# Tuning a minibinder against a Georgenia DUF1330 protein

The target was a DUF1330 domain-containing protein from unclassified Georgenia.

Target sequence: MTTYVIARIREIMDPDRFDEYRTGMPAALAQYGGRYLVRGALEDVAEGGEPERIAVIEFPSREAADTFWNSEEYTALRNLREGATIVQIGIVDGVMPQP

Starting minibinder: SEAEFLADFSVSELRLSIKKGSAEKKLESYKRIIRKRIRKAGVDKEYVLRLIEKQLKKKMTKEAREMLRNFYEELKSE

Structure prediction before any mutation:
């Protein structure tokens, strides 16, 4: 089951640390089969709320996403981001492909 | 390319930060990040100048426009 990691980035307080984080992310993701589908672009709000920056990462399975999230590679990157952004990150399963 | 995307992101964030009245340290961080993309990541300077031109077409105060235009002229002369 394809799994998505969705980040809503409300504020970037430390652009230098965030830039370092984002630079390292593609290589770390690749080790677990992850890839960006959306890289943090500011959304165009069609209805409700204030725009946030949206990142969407696709993993081939929930297990791959969970393994990445708990990996030493991501933990090091998470430490770079700590205190540098205000962000909400969720992990959700996709729908099954239609037969 | 990824480097071009990161440059585009940083140019957009610079404008947004100027619009919000962010601290000068934050503005300087984005300027440094943009220069790094040109100098170290091989992003074409003319491409970055066009990204800034696009941002300059958006609504902003006289002060904000002057700040963004100053950065544009600095890059152009480098």
């Amino acid at each position: 089951m394809t799994t998505y990691v969705i980040a809503r980035i409300r504020e970037i307080m430390d652009p230098d640390r965030f830039d370092e984080y984002r630079t390292g992310m593609p290589a770390a993701l690749a080790q677990y089969g992850g890839r960006y589908l959306v890289r943090g672009a500011l959304e165009d709000v069609a209805e409700g709320g204030e725009p946030e920056r949206i990142a969407v990462i696709e993993f081939p399975s929930r297990e791959a996403a969970d393994t990445f999230w708990n990996s030493e590679e991501y933990t090091a990157l998470r430490n770079l981001r700590e205190g540098a952004t205000i962000v909400q990150i969720g992990i959700v399963d996709g729908v099954m492909p239609q037969p | 390319s990824e480097a071009e995307f990161l440059a585009d992101f940083s140019v957009s964030e610079l404008r947004l930060s100027i619009k919000k009245g962010s601290a000068e340290k934050k503005l300087e961080s984005y300027k440094r990040i943009i220069r790094k993309r040109i100098r170290k990541a091989g992003v074409d300077k003319e491409y970055v100048l066009r990204l800034i031109e696009k941002q300059l077409k958006k609504k902003m105060t006289k002060e904000a426009r002057e700040m963004l235009r100053n950065f544009y002229e600095e890059l152009k002369s480098e």

All structures and binding effects below were computed, not measured.

## Helix 1 and the target's arginines

The first mutant changed the binder's E to Y at positions 2 and 13, S to H at 29 and R to K at 32, which likely disfavored complex formation strongly. In helix 1, E2 and E13 had formed salt bridges with target R39 and R53, which neutral tyrosines cannot replace. In helix 2, S29 had hydrogen-bonded to target D16 and R32 had paired with its charge. The mutant had no reliable docking, so its contacts were unknown, and the starting design stayed.

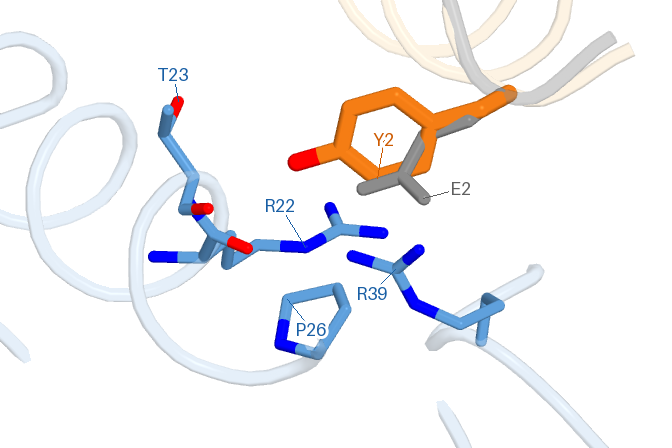
E to Y at position 2, laid onto the earlier design's pose, with the old side chain gray, the new one orange and target R22, T23, P26 and R39 blue. The close-ups each come from a single predicted structure, whose polar contacts are dashed; some don't hold up in repeat predictions, and the text doesn't count them.

For L to N at position 6, S to A at 10 and I to V at 52, the predicted binding call was a gain. L6, in helix 1, had only grazed target R22 and R39, whereas N6 hydrogen-bonded to R22. An amide oxygen plausibly suited that arginine better than a hydrocarbon did. Positions 10 and 52 made no lasting target contact, but could have helped indirectly. All three changes were kept, making this the best design so far.

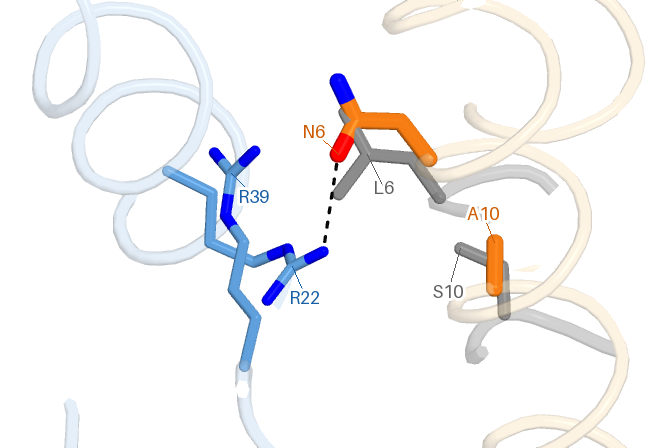
L to N at position 6 and S to A at 10, beside target R22 and R39.

Changing E to W at position 2 and K to I at 26 had essentially no effect on predicted binding. W2 gave up the salt bridge to target R39, but lay against target R22, P26, Y36 and R39 and hydrogen-bonded to the R22 backbone. In helix 2, I26 still touched target P15 but lost the lysine's salt bridge to target E11 and hydrogen bond to the target I12 backbone. New packing may have offset the lost polar contacts. Neither change was kept.

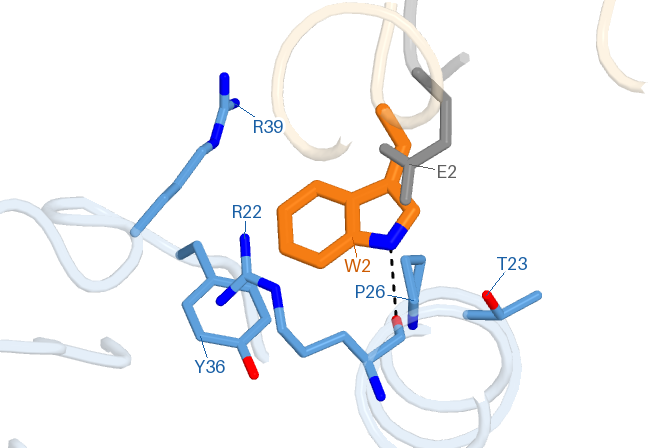
E to W at position 2, with target R22, T23, P26, Y36 and R39.

Next came N to E at position 6, F to E at 9, K to N at 26 and S to W at 29. Honestly, this mutant looked like a big step backward in predicted binding. F9, in helix 1, had nestled against target I12, F18, R22 and G40, and a carboxylate seemed a poor match for that partly greasy patch. However, the polar contacts of binder N6, K26 and S29 were also at stake, and no dependable complex emerged to separate the effects. The mutant was dropped.

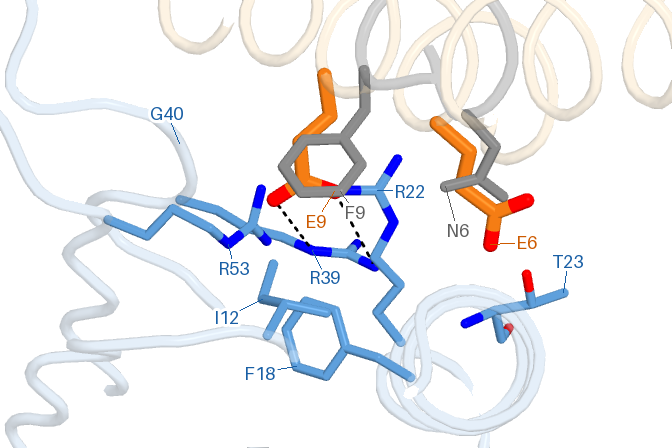
F to E at position 9 and N to E at 6, near target I12, F18, R22, R39 and R53.

Swapped into the best design so far, F to I at position 5, S to H at 29 and K to Q at 36 severely impaired predicted binding. F5, in helix 1, had rested against target R39, and S29 against target P15. K36, in helix 2, had formed a salt bridge with target D19. Losing that charge or crowding position 29 could have mattered, but the binding mode was too uncertain to tell. None was retained.

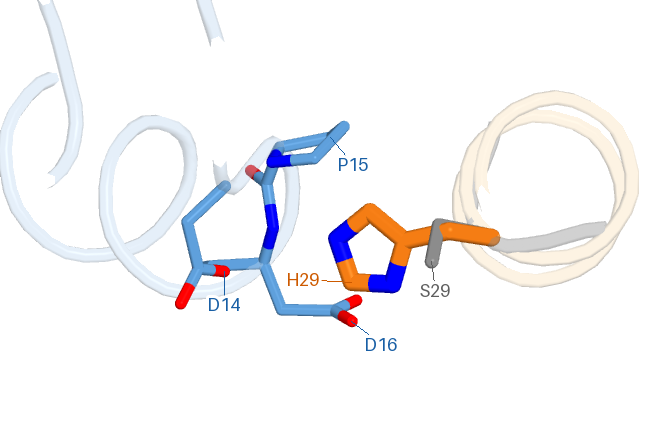
S to H at position 29, overlaid on the earlier design's pose beside target D14, P15 and D16.

The mutant with E to R at position 2 and F to M at 5 was expected to bind much more weakly than the best design so far. R2 lay against target P26 instead of pairing with R39, and M5 only brushed target R22. Elsewhere, binder L16 left target L42 and binder K20 sat near the like-charged target R53, although binder K58 gained a salt bridge to target E43. Reversing a charge beside target R39 may have shifted the whole helix. The pair was discarded.

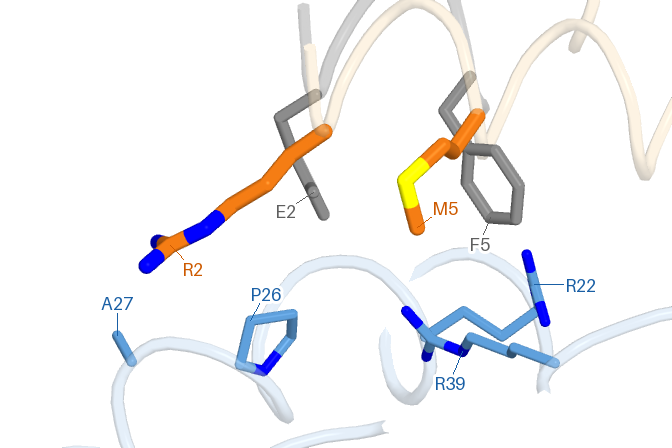
E to R at position 2 and F to M at 5, with target R22, P26, A27 and R39.

## The patch around target I12, P15 and F18

Changing F to W at position 9 and Y to I at 30 likely disfavored complex formation by a wide margin. F9 had covered target I12 and F18, while Y30, in helix 2, had leaned on target P15. Aromatic rings often pack well against proline, so losing that ring or enlarging the one at position 9 might have spoiled the fit. No trustworthy docking was available to check, and both changes were dropped.

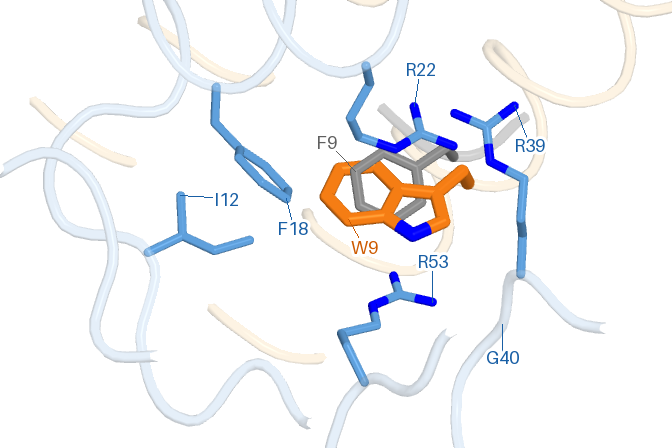
F to W at position 9, among target I12, F18, R22, R39, G40 and R53.

For E to K at position 2, F to Y at 9, E to Q at 13 and Y to M at 30, the computed binding call was a large loss. The mutant removed the acids paired with target R39 and R53 and the ring on target P15. Its placement was unresolved, and with so much else altered, it said little about the added hydroxyl at position 9. It was set aside.

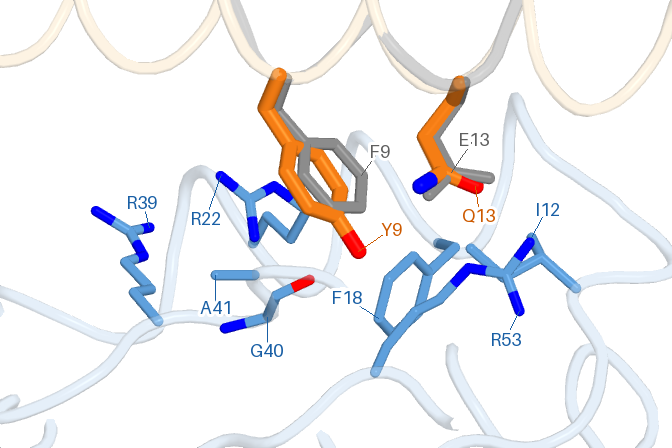
F to Y at position 9 and E to Q at 13, laid onto the earlier design's pose near target I12, F18, R22 and R53.

Changing N to M at position 6, F to N at 9 and Y to E at 30 greatly weakened predicted binding. Methionine could not reproduce N6's hydrogen bond to target R22, and polar side chains replaced the rings that had covered target I12, F18 and P15. Lost nonpolar packing was a reasonable guess, though no credible complex was obtained. Nothing carried forward.

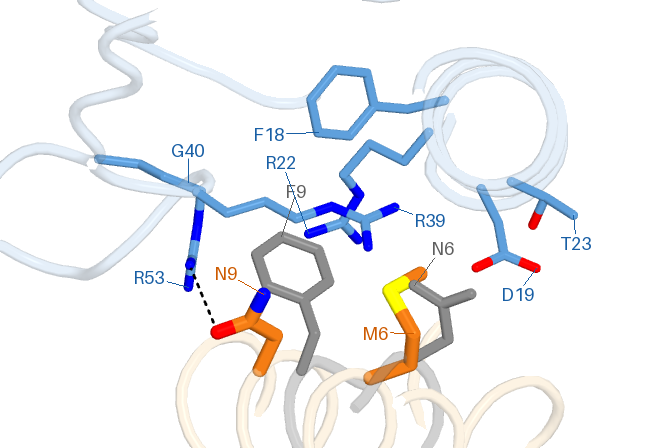
F to N at position 9 and N to M at 6, near target F18, D19, R22 and R39.

Another mutant combined F to L at position 5, F to W at 9, L to N at 16 and K to E at 26. Frankly, it looked like a step backward for predicted binding. W9 still packed against target I12, F18 and R22, trading G40 for D19, so a larger ring could be accommodated. However, L5 lost its packing on target R39, N16 in helix 1 scarcely reached target L42, and E26 lost the links to target E11 and the I12 backbone. These losses around the ring may have explained the decline, and the mutant was dropped.

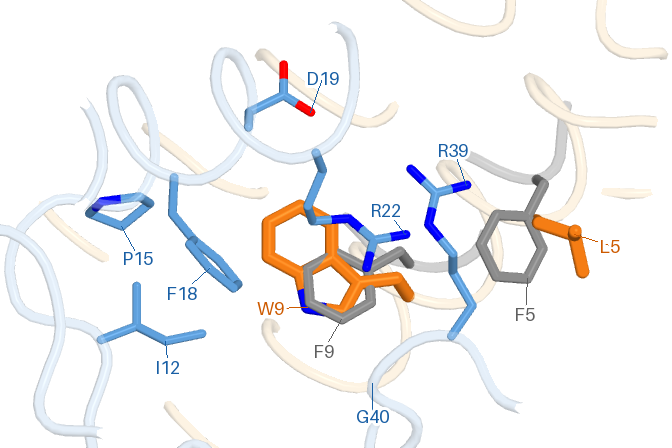
F to W at position 9 and F to L at 5, with target I12, F18, D19, R22 and R39.

## Helix 2 and the target's acids

Introduced into the best design so far, R to Y at position 37 and K to E at 40 boosted predicted binding. R37 had formed a salt bridge with target D19, whereas Y37 both hydrogen-bonded to it and packed against it. With binder K36 already pairing with that acid, a ring may have been more useful than another positive charge. Binder I33 also gained packing on target D16, while S29 lost its hydrogen bond there. Position 40 stayed clear of the target, but its role was not tested separately. Both changes carried forward.

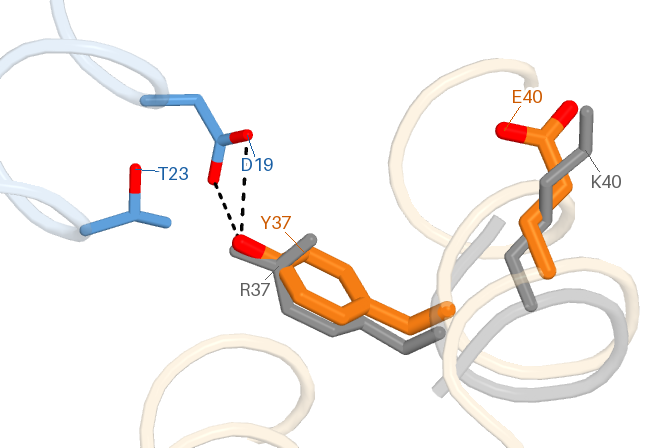
R to Y at position 37 and K to E at 40, with target D19 and T23.

The mutant with E to D at position 2, F to E at 9, S to A at 29 and Y to E at 37 was expected to bind far more weakly than the best design so far. The shorter D2 lost target R39, and E37 put a negative charge beside target D19, while A29 still touched target P15. E9 formed salt bridges with target R22 and R53 but abandoned I12, F18 and G40, and binder N6, L16 and I33 lost contacts too. New salt bridges apparently could not make up for all this, and none of the changes stayed.

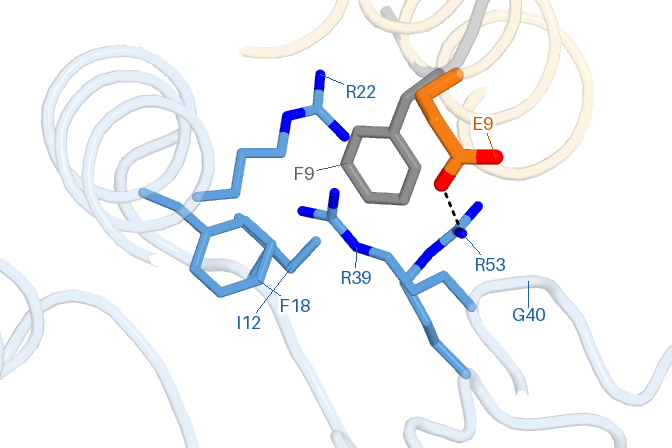
F to E at position 9, among target I12, F18, R22, R39, G40 and R53.

Changing R to A at position 32 and Y to R at 37 likely disfavored complex formation heavily. A32 lost the salt bridge to target D16. R37 paired with target D19 and hydrogen-bonded to target T23, but binder K36 lost its own bridge to D19 and binder K20 its bridge to target E11. Since earlier designs had managed with R37, losing R32 was the stronger suspect, though unproven. Neither was kept.

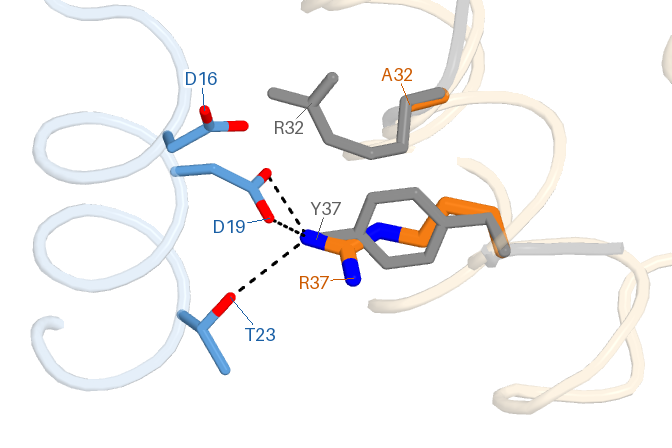
Y to R at position 37 and R to A at 32, with target D16, D19 and T23.

For K to W at position 26 and R to Q at 32, the predicted binding call was a large loss. Both removed positive charges, which had paired with target E11 and D16 respectively. That plausibly loosened helix 2, although no reliable docking showed where the new side chains went. The best design so far stood.

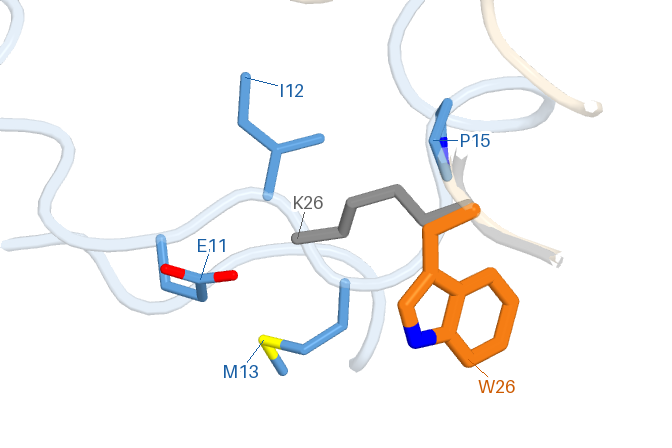
K to W at position 26, overlaid on the earlier design's pose with target E11, I12, M13 and P15.

## Across both binding helices

Changing F to E at position 5, A to V at 7, V to L at 52 and T to S at 61 improved predicted binding. F5 had packed against target R39, whereas E5 formed a salt bridge with it, joining binder E2. Charge pairing may have suited this spot better than packing, consistent with the losing mutants that carried I, M or L here. The other changed positions made no persistent target contact, though indirect contributions remained possible. All four changes were kept.

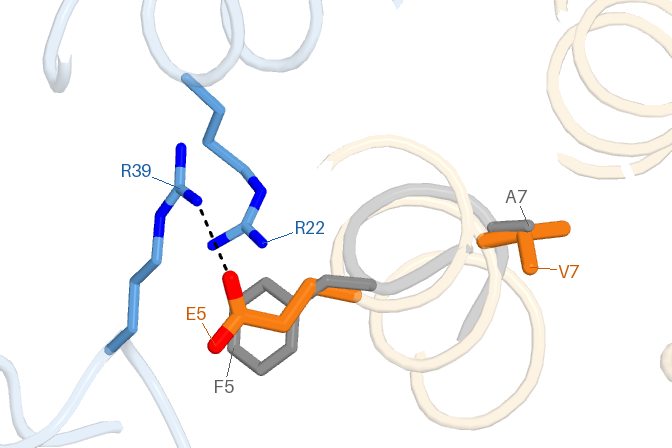
F to E at position 5 and A to V at 7, beside target R22 and R39.

Then came F to A at position 9, Y to T at 30 and R to N at 32. Honestly, that looked like a major step backward in predicted binding. The mutant stripped away the rings over target I12, F18 and P15, plus the charge facing target D16. Smaller side chains presumably left those surfaces uncovered, but no convincing complex was modelled. It was discarded.

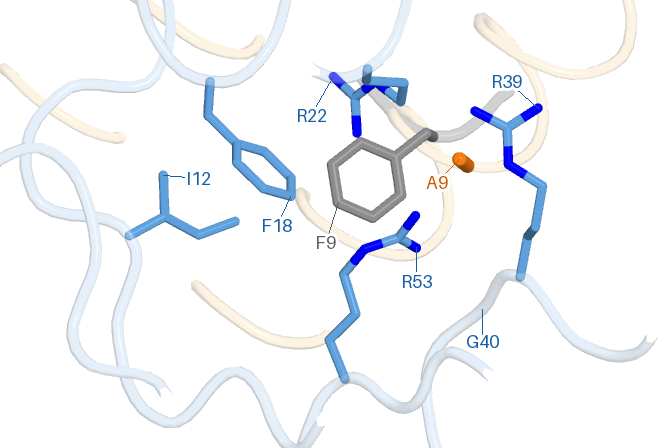
F to A at position 9, with target I12, F18, R22, R39, G40 and R53.

Swapped into the best design so far, N to D at position 6, L to I at 16, K to S at 26 and R to E at 32 sharply impaired predicted binding. D6 gained a salt bridge to target R22, but binder E2 and E5 both lost target R39. I16 left target L42, S26 lost target E11 and the I12 backbone, and E32 no longer engaged target D16. Losses on both helices probably outweighed the new pairing, and these changes were dropped.

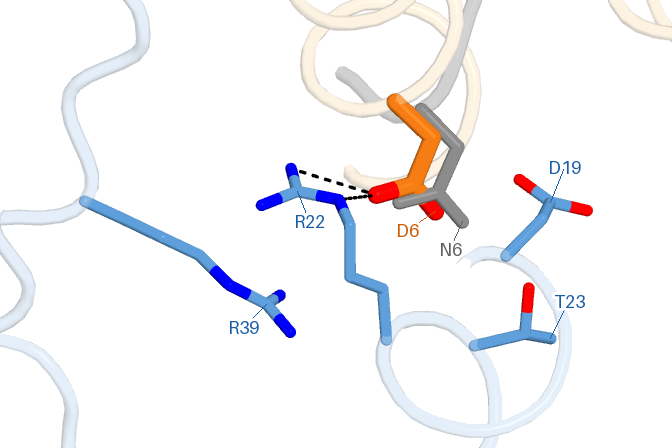
N to D at position 6, near target D19, R22, T23 and R39.

## What this target wants from a binder

The best design overall carried E5, N6, V7, A10, Y37, E40, L52 and S61 as its differences from the start. It was predicted to bind far better, with a confidently modelled interface.

Final sequence: SEAEENVDFAVSELRLSIKKGSAEKKLESYKRIIRKYIREAGVDKEYVLRLLEKQLKKKMSKEAREMLRNFYEELKSE

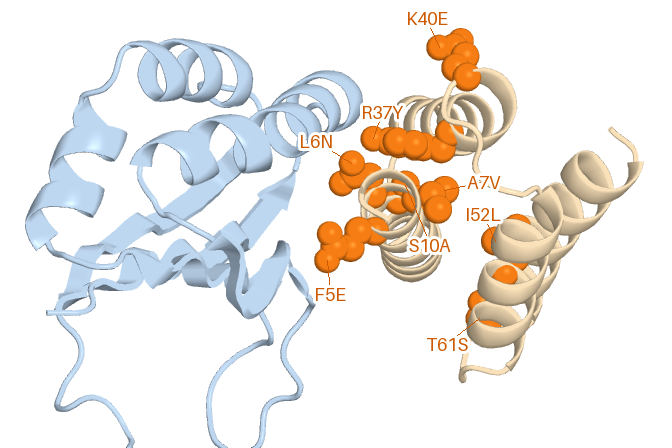
The whole final complex, with the target pale blue, the binder pale orange and side chains that differ from the start as orange spheres.

On binder helix 1, the predictions favored glutamates at positions 2 and 5 facing target R39 and at 13 facing target R53, plus a hydrogen-bonding asparagine at 6 for target R22. They also favored nonpolar packing, with binder F9 over target I12 and F18 and binder L16 on target L42. Every mutant that replaced F9 fared worse, though always with other changes present.

On helix 2, they favored positive charges, with binder K26, R32 and K36 meeting target E11, D16 and D19. Even lysine at position 32 appeared only in a losing mutant. Binder S29, Y30 and I33 covered target P15, and Y37 offered target D19 both a hydrogen bond and a ring.

The predictions argued against placing like charges near target R39 or D19, trading the rings at positions 9 and 30 for nonaromatic side chains, or stripping positive charges from positions 26, 32 and 36. A lost salt bridge could be tolerated when packing grew, as in the mutant with W2 and I26. Because no change was tested alone, these are inferences from combinations.